Scientist: The site on GlpE, a bacterial thiosulfate sulfurtransferase, sets two phenylalanines near a group of arginines. How does a helical minibinder cover greasy rings while also satisfying positive charges?

The target is: MEDSMQAAYAGDRSVTEVFESLKADSSATLVDVRTNAEWTFVGIPDLSMIGKEVVLAEWQGFPSNGPHEGFANQLSDALMQKGLDQNAAIFFLCRSGVRSKAAAIAMTALGYKKCYNIANGFEGGHDAEGHRGSVSGWKAQGLPWSQG

The starting binder is: SYEEKIEKLFSQLSKSQKFFVIVLVMEHLDNIQEDPEILKMSEEEMKEYVKRLKKGNEHLIKTEKPPKKGLDKALEKIIILVFKLVKEKVESQ

The predicted pose of the binder on its target:
């Protein structure tokens, strides 16, 4: 096998592209890598209308030091228990795209072939008044979500 | 230790206040990753930055009333102290 430059992950996708992929591909899966505090206070995508559940897997907690140890292996185990192999399209979501890109890279290194980062994440960037959720991202695009 | 100092500050907070501070810290860590120049903020700039982050996220907890204005200042001081500890931690690595 010739060595070639391997992409660190499969690339970025817009939230609308992601939602369309989740509708069209039965094996496509959304993984939310935010903290439990964020899921509780900010909200979580709601995929029930298309017969799917968001996979929740914290990339990093606080005040812990860096990424959760064992993140990639634990997520891989969870995906395999759902009947998904390493060819499944996996879309990683965080607040704005930083943590989810790192998660996509980690899972690609584990052998997953279609790891995508969701551009702008759940809340996207700030508006002129410094508020998130109205300019870009899952919430701003009016995609379904719930808050506990 | 860093963790102990964080725990001491958090011991002054309700559960919902802890979650709110965590939301702000995660946004701050994301911001640092995107723009490390944020670590160079003056003390005055840090206070304004914390106010901006707090304001931008307060609407997310509509079902849990924030503290009265006097208590809000106490929470803000704790957030600033947490952010200072985060700066020290990040800069020591």
């Amino acid at each position: 096998m010739e060595d070639s430059m391997q992409a660190a992950y499969a690339g970025d996708r817009s939230v609308t592209e992601v939602f369309e992929s989740l509708k069209a591909d039965s094996s496509a899966t959304l993984v939310d890598v935010r903290t439990n505090a964020e899921w509780t206070f900010v909200g979580i995508p709601d995929l029930s209308m298309i017969g799917k559940e968001v996979v929740l897997a914290e990339w990093q907690g606080f005040p812990s030091n860096g990424p959760h140890e064992g993140f990639a292996n634990q997520l891989s185990d969870a995906l395999m228990q759902k009947g998904l192999d390493q060819n499944a399209a996996i879309f990683f979501l965080c607040r704005s795209g930083v943590r989810s890109k790192a998660a996509a890279i980690a899972m690609t290194a584990l052998g997953y072939k279609k790891c995508y980062n969701i551009a702008n994440g759940f809340e996207g960037g700030h508006d002129a008044e410094g508020h998130r959720g109205s300019v870009s991202g899952w919430k701003a695009q009016g995609l379904p979500w719930s808050q506990g | 230790s860093y963790e102990e100092k964080i725990e001491k500050l958090f011991s002054q907070l309700s559960k919902s206040q802890k979650f709110f501070v965590i939301v702000l810290v995660m946004e701050h860590l994301d911001n640092i990753q995107e723009d490390p120049e944020i670590l160079k903020m003056s003390e005055e700039e840090m206070k304004e930055y914390v106010k901006r982050l707090k304001k931008g996220n307060e609407h997310l907890i509509k079902t849990e009333k924030p503290p009265k204005k006097g208590l809000d200042k106490a929470l803000e001081k704790i957030i600033i102290l947490v952010f200072k500890l985060v700066k020290e931690k990040v800069e020591s690595q």

Colleague: Its second helix lies across the site, meeting target F41 and F62 with nonpolar side chains and target R95, R99 and R132 with acidic ones. All structures and outcomes here are computed by a model, not measured in an assay. Each candidate is compared with the best so far, the parent sequence.

Scientist: Take the binder swaps F19L and E27Q. F19 rests on target A37, T40 and F41, while E27 forms salt bridges with target R95 and R132 and a hydrogen bond with H126.

Colleague: That candidate ranks far lower and is dropped. The model cannot place it reliably, so its contacts are unknown. Removing a charge beside two arginines is a plausible cause, but the swaps aren't separated.

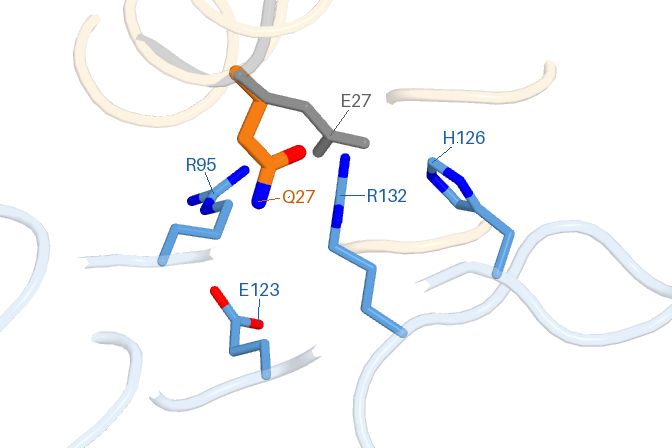
E27Q overlaid on the parent's pose, with the old side chain gray, the new one orange, and target R95, H126 and R132 blue. Each close-up shows one of several predicted models, with close polar atoms joined by dashes; the text follows the consensus of the predictions, so the two can differ.

Scientist: What about F20Y with T63R? F20 touches target F41, and T63 has no steady partner.

Colleague: It's a predicted gain, and becomes the parent sequence. Y20 keeps the ring contact, while R63 hydrogen-bonds to the backbone of target F41 and lies against Q147. Arginine's reach may help, though neither swap can take sole credit.

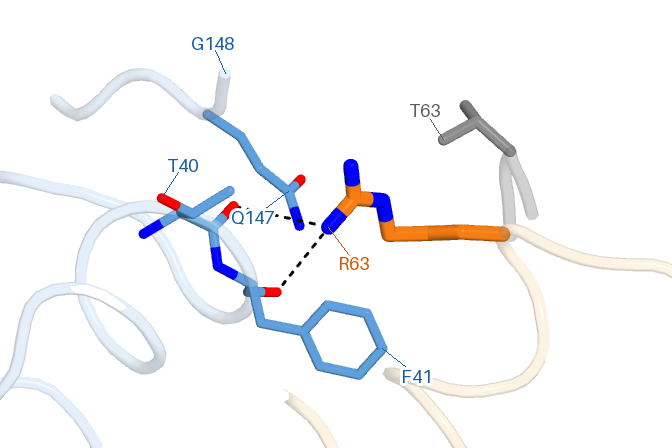
T63R with target T40, F41, Q147 and G148.

Scientist: And Y20I, replacing the ring that meets target F41?

Colleague: That is predicted to be neutral, so Y20 stays. Isoleucine reaches the same residue, suggesting this position needn't be aromatic.

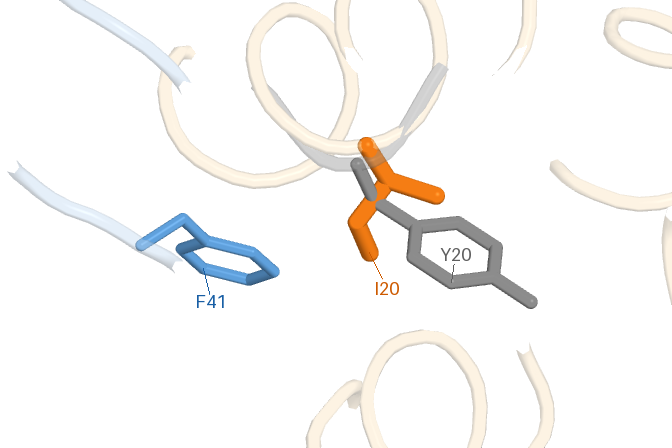
Y20I beside target F41.

Scientist: How do E3Q and I22T fare? E3 grazes target P63, and I22 sits against target A37 and F62.

Colleague: They rank far higher, and both carry forward. Q3, in the first helix, hydrogen-bonds to the backbone of target P63, a residue now met by binder E7 and F10 instead of Y2 and I6. T22 contacts target T35 and A37. A better seated first helix or the smaller side chain at 22 could explain it.

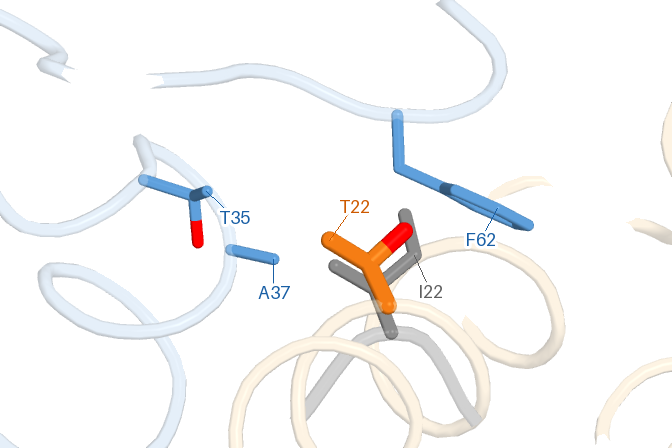
I22T with target T35, A37 and F62.

Scientist: Consider V23N and V25W, in the second helix. V23 touches target A37 and E38, and V25 touches target F62.

Colleague: By the model, this candidate is far less likely to bind, so both valines stay. N23 only brushes target R95, W25 spreads along target Q60 through S64, and the binder shifts, losing Q3's hydrogen bond. Either polarity at 23 or bulk at 25 might unseat it.

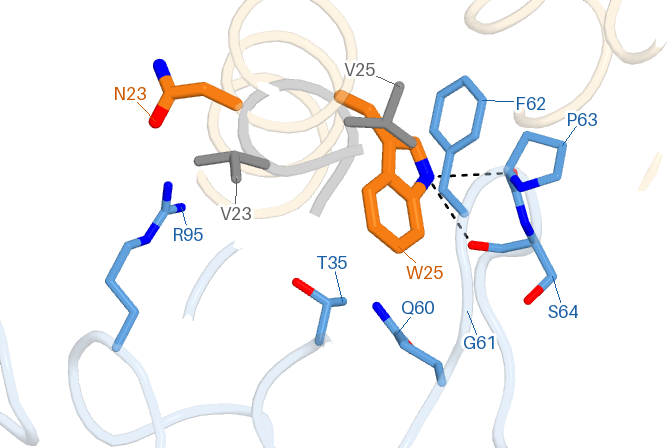
V25W and V23N with target Q60 through S64 and R95.

Scientist: What of R63S with E64L, in the fourth helix? In the current parent, R63 meets target Q147 and bonds to the G148 backbone, while E64 leans on target F41.

Colleague: The ranking hardly moves, and the parent sequence stands. S63 touches target F41, and L64 finds no steady partner. The arginine's contacts appear dispensable.

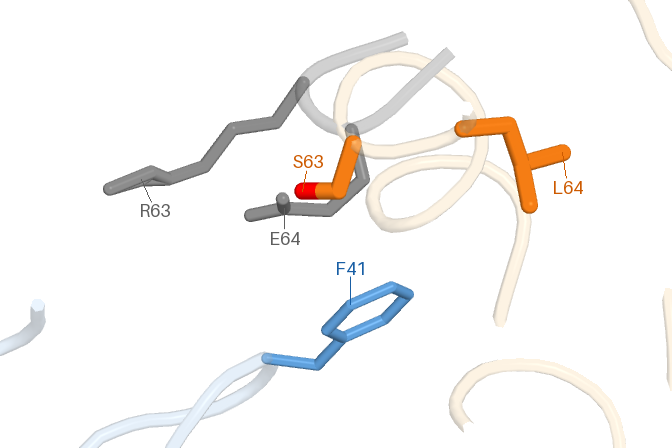
R63S and E64L near target F41, with the parent overlaid on the new pose.

Scientist: And M26Q? The methionine lies among target T35, E38, F62 and R99.

Colleague: A large predicted loss, so M26 stays. Glutamine hydrogen-bonds to target Q60 and still touches R99, but gives up the other three contacts. This spot probably favors flexible nonpolar packing, which one hydrogen bond can't replace.

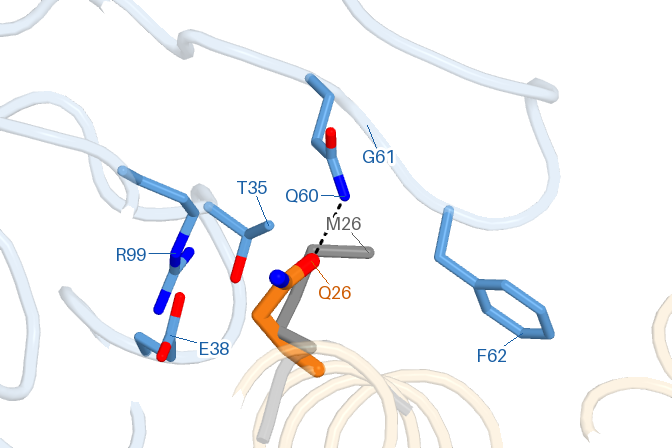
M26Q among target T35, E38, Q60, F62 and R99.

Scientist: Suppose we pair R63V with E64R, again changing the residues that meet target Q147, G148 and F41.

Colleague: It ranks about level and isn't kept. V63 has no steady contact, while R64 bonds to the backbones of target T40, F41 and G148. Those bonds may merely offset what is lost.

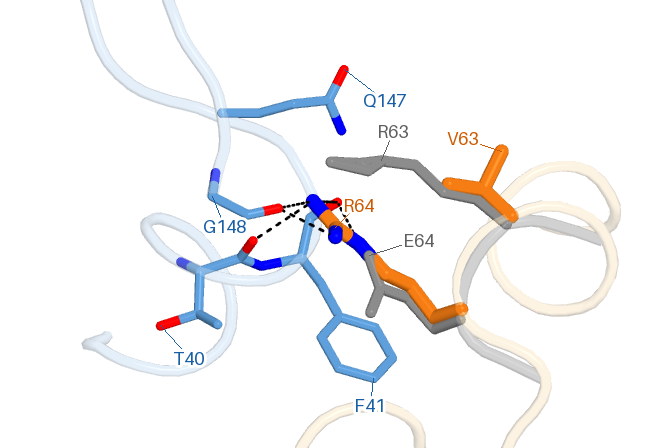
E64R and R63V with target T40, F41, Q147 and G148.

Scientist: What does E34L do? E34 lies against target V98.

Colleague: No real change is predicted, and E34 remains. Leucine touches the same valine, so a greasier side chain seems to add little here.

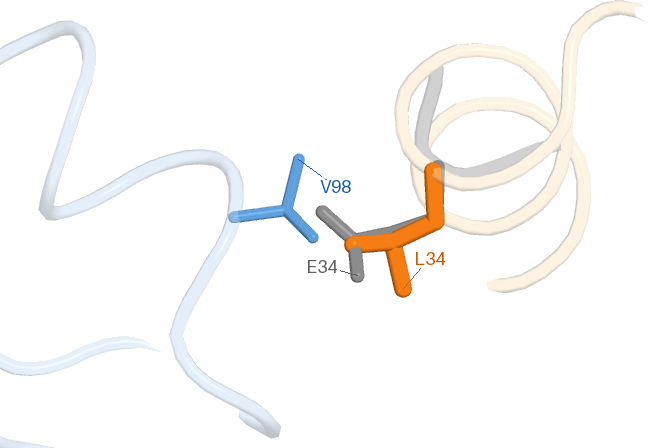
E34L beside target V98.

Scientist: How about P66V? That loop proline has no steady contact with the target.

Colleague: The swap is predicted to be beneficial and joins the parent sequence. V66 reaches target F41, probably giving the ring more nonpolar cover. Elsewhere, the salt bridge to target R95 passes from binder E27 to D30.

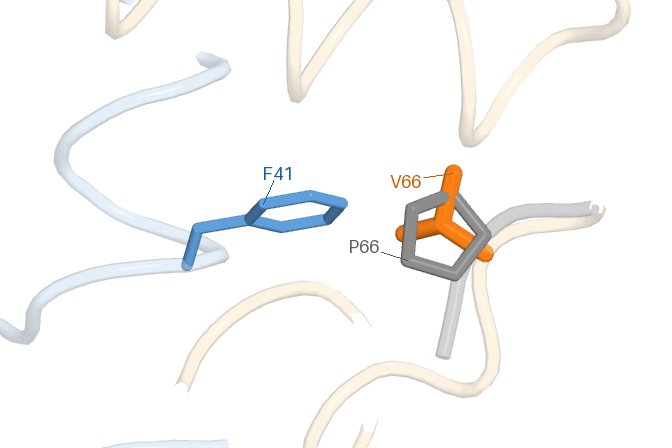
P66V beside target F41.

Scientist: Now V25Y with M26H. Both old residues touch target F62, and M26 also meets target T35, E38 and R99.

Colleague: The pair ranks lower and is set aside. Y25 hydrogen-bonds to target Q60 and H26 to target R99, but histidine misses target T35 and F62, and binder D30 loses its salt bridge to R99. New polar bonds again seem a poor trade for methionine's packing, though tyrosine may contribute.

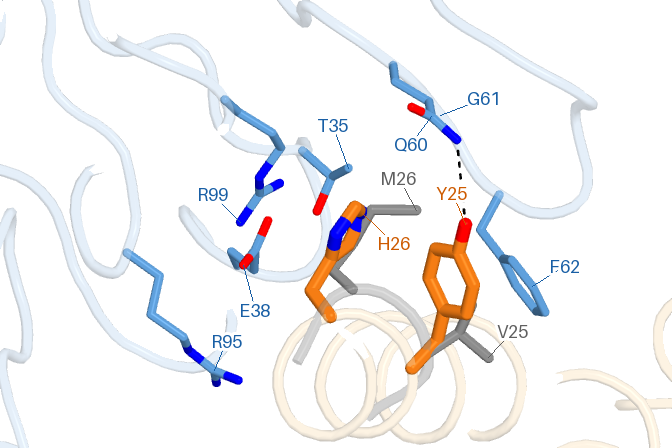
M26H and V25Y among target T35, E38, Q60, F62 and R99.

Scientist: What happens with Q3N and E34K? Q3 bonds to the backbone of target P63, and E34 now bonds to target S96 besides touching V98.

Colleague: The predicted loss is large, and neither is kept. The shorter N3 bonds to target N65 instead, while K34 retains only the V98 contact. Lost reach could be responsible, as could a positive charge near the target's arginines.

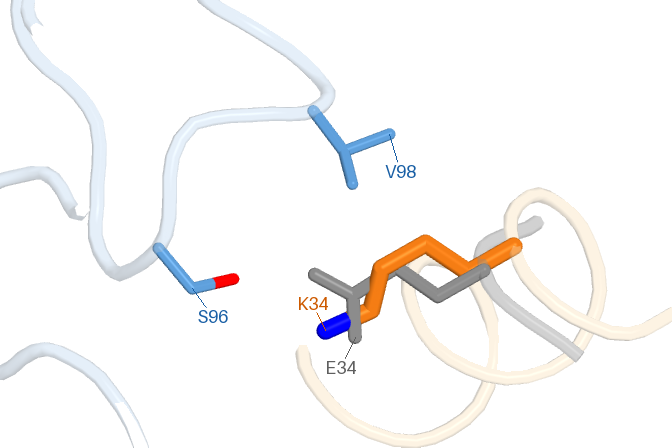
E34K with target S96 and V98.

Scientist: And F19H, where the ring covers target A37, T40 and F41?

Colleague: It's about as likely to bind, by the model, so F19 stays. Histidine keeps all three contacts, suggesting a more polar ring can fill this space.

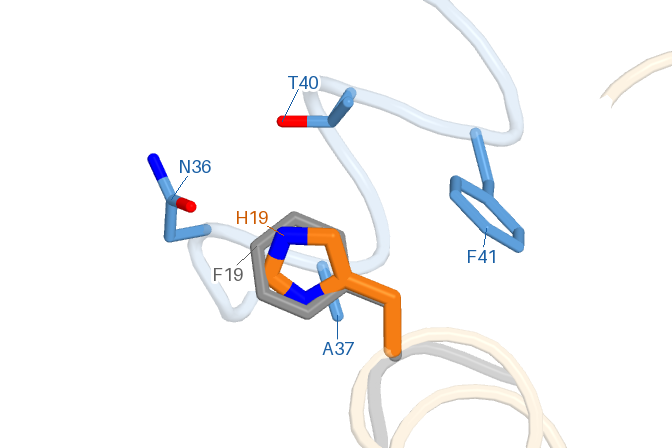
F19H with target N36, A37, T40 and F41.

Scientist: Take G56S with E58H. Both old residues skim target H131, and G56 also skims G130.

Colleague: They are predicted to be neutral and aren't adopted. S56 remains a glancing contact and H58 has no steady one, so these positions look peripheral.

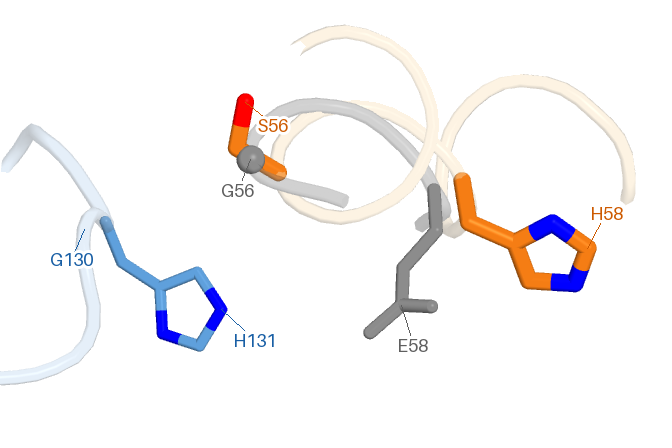
G56S and E58H near target G130 and H131.

Scientist: What about V25L and V66Y? The valines touch target F62 and F41, respectively.

Colleague: That is predicted to be strongly deleterious, leaving the parent sequence unchanged. L25 still meets target F62, but Y66 has no steady contact, and binder Q3 loses its hydrogen bond. One or both positions may lack room for a larger side chain.

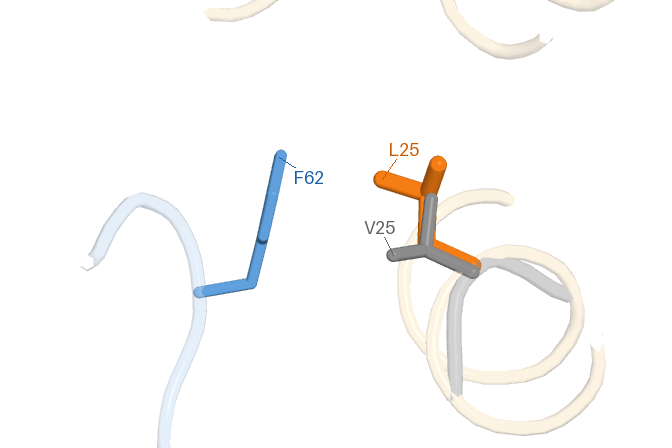
V25L beside target F62.

Scientist: And N31E with E64N? N31 hydrogen-bonds to target R132, and E64 rests on target F41.

Colleague: This candidate ranks higher, and both swaps are kept. E31 forms a salt bridge with target R132, while N64 holds the F41 contact. The added charge pairing is a likely reason, although it isn't isolated.

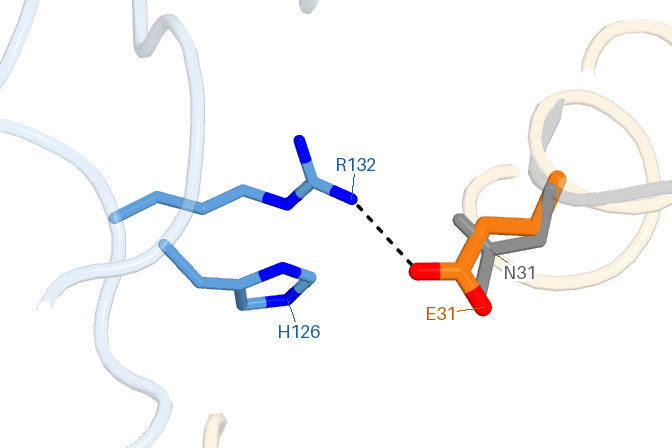
N31E with target H126 and R132.

Scientist: Which candidate is best overall?

Colleague: The one carrying E3Q, F20Y, I22T, N31E, T63R, E64N and P66V. It ranks far higher than the start, with a confidently predicted interface.

Its sequence is: SYQEKIEKLFSQLSKSQKFYVTVLVMEHLDEIQEDPEILKMSEEEMKEYVKRLKKGNEHLIKRNKVPKKGLDKALEKIIILVFKLVKEKVESQ

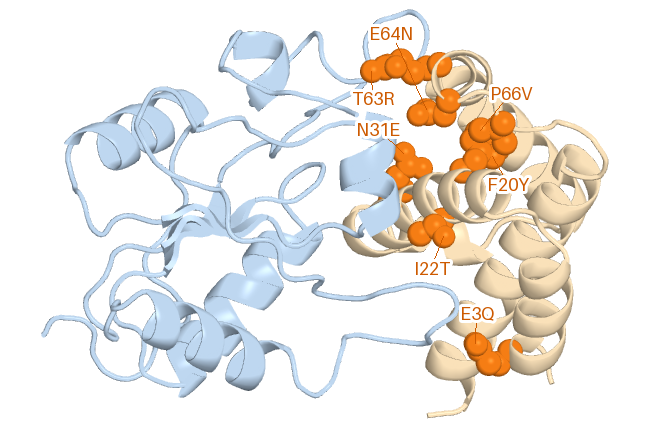
The final complex, with the target pale blue, the binder pale orange, and side chains that differ from the start as orange spheres.

Scientist: So what does this target want from a binder?

Colleague: The predictions favor a second helix with methionine at 26, compact residues at 22, 23 and 25, and acids at 27, 30 and 31 facing target R95, R99 and R132. Around target F41, they favor valine at 66 and accept either phenylalanine or histidine at 19. Glutamine at 3 reaches the backbone of target P63, while binder positions 20, 56, 58, 63 and 64 tolerate some variety.

The clearest thing to avoid is trading M26's packing for a hydrogen bond. Larger residues at 25 or 66, asparagine at 3 or 23, a neutral 27 and a positive 34 also accompany predicted losses, but each comes paired with another swap, so those warnings are less certain.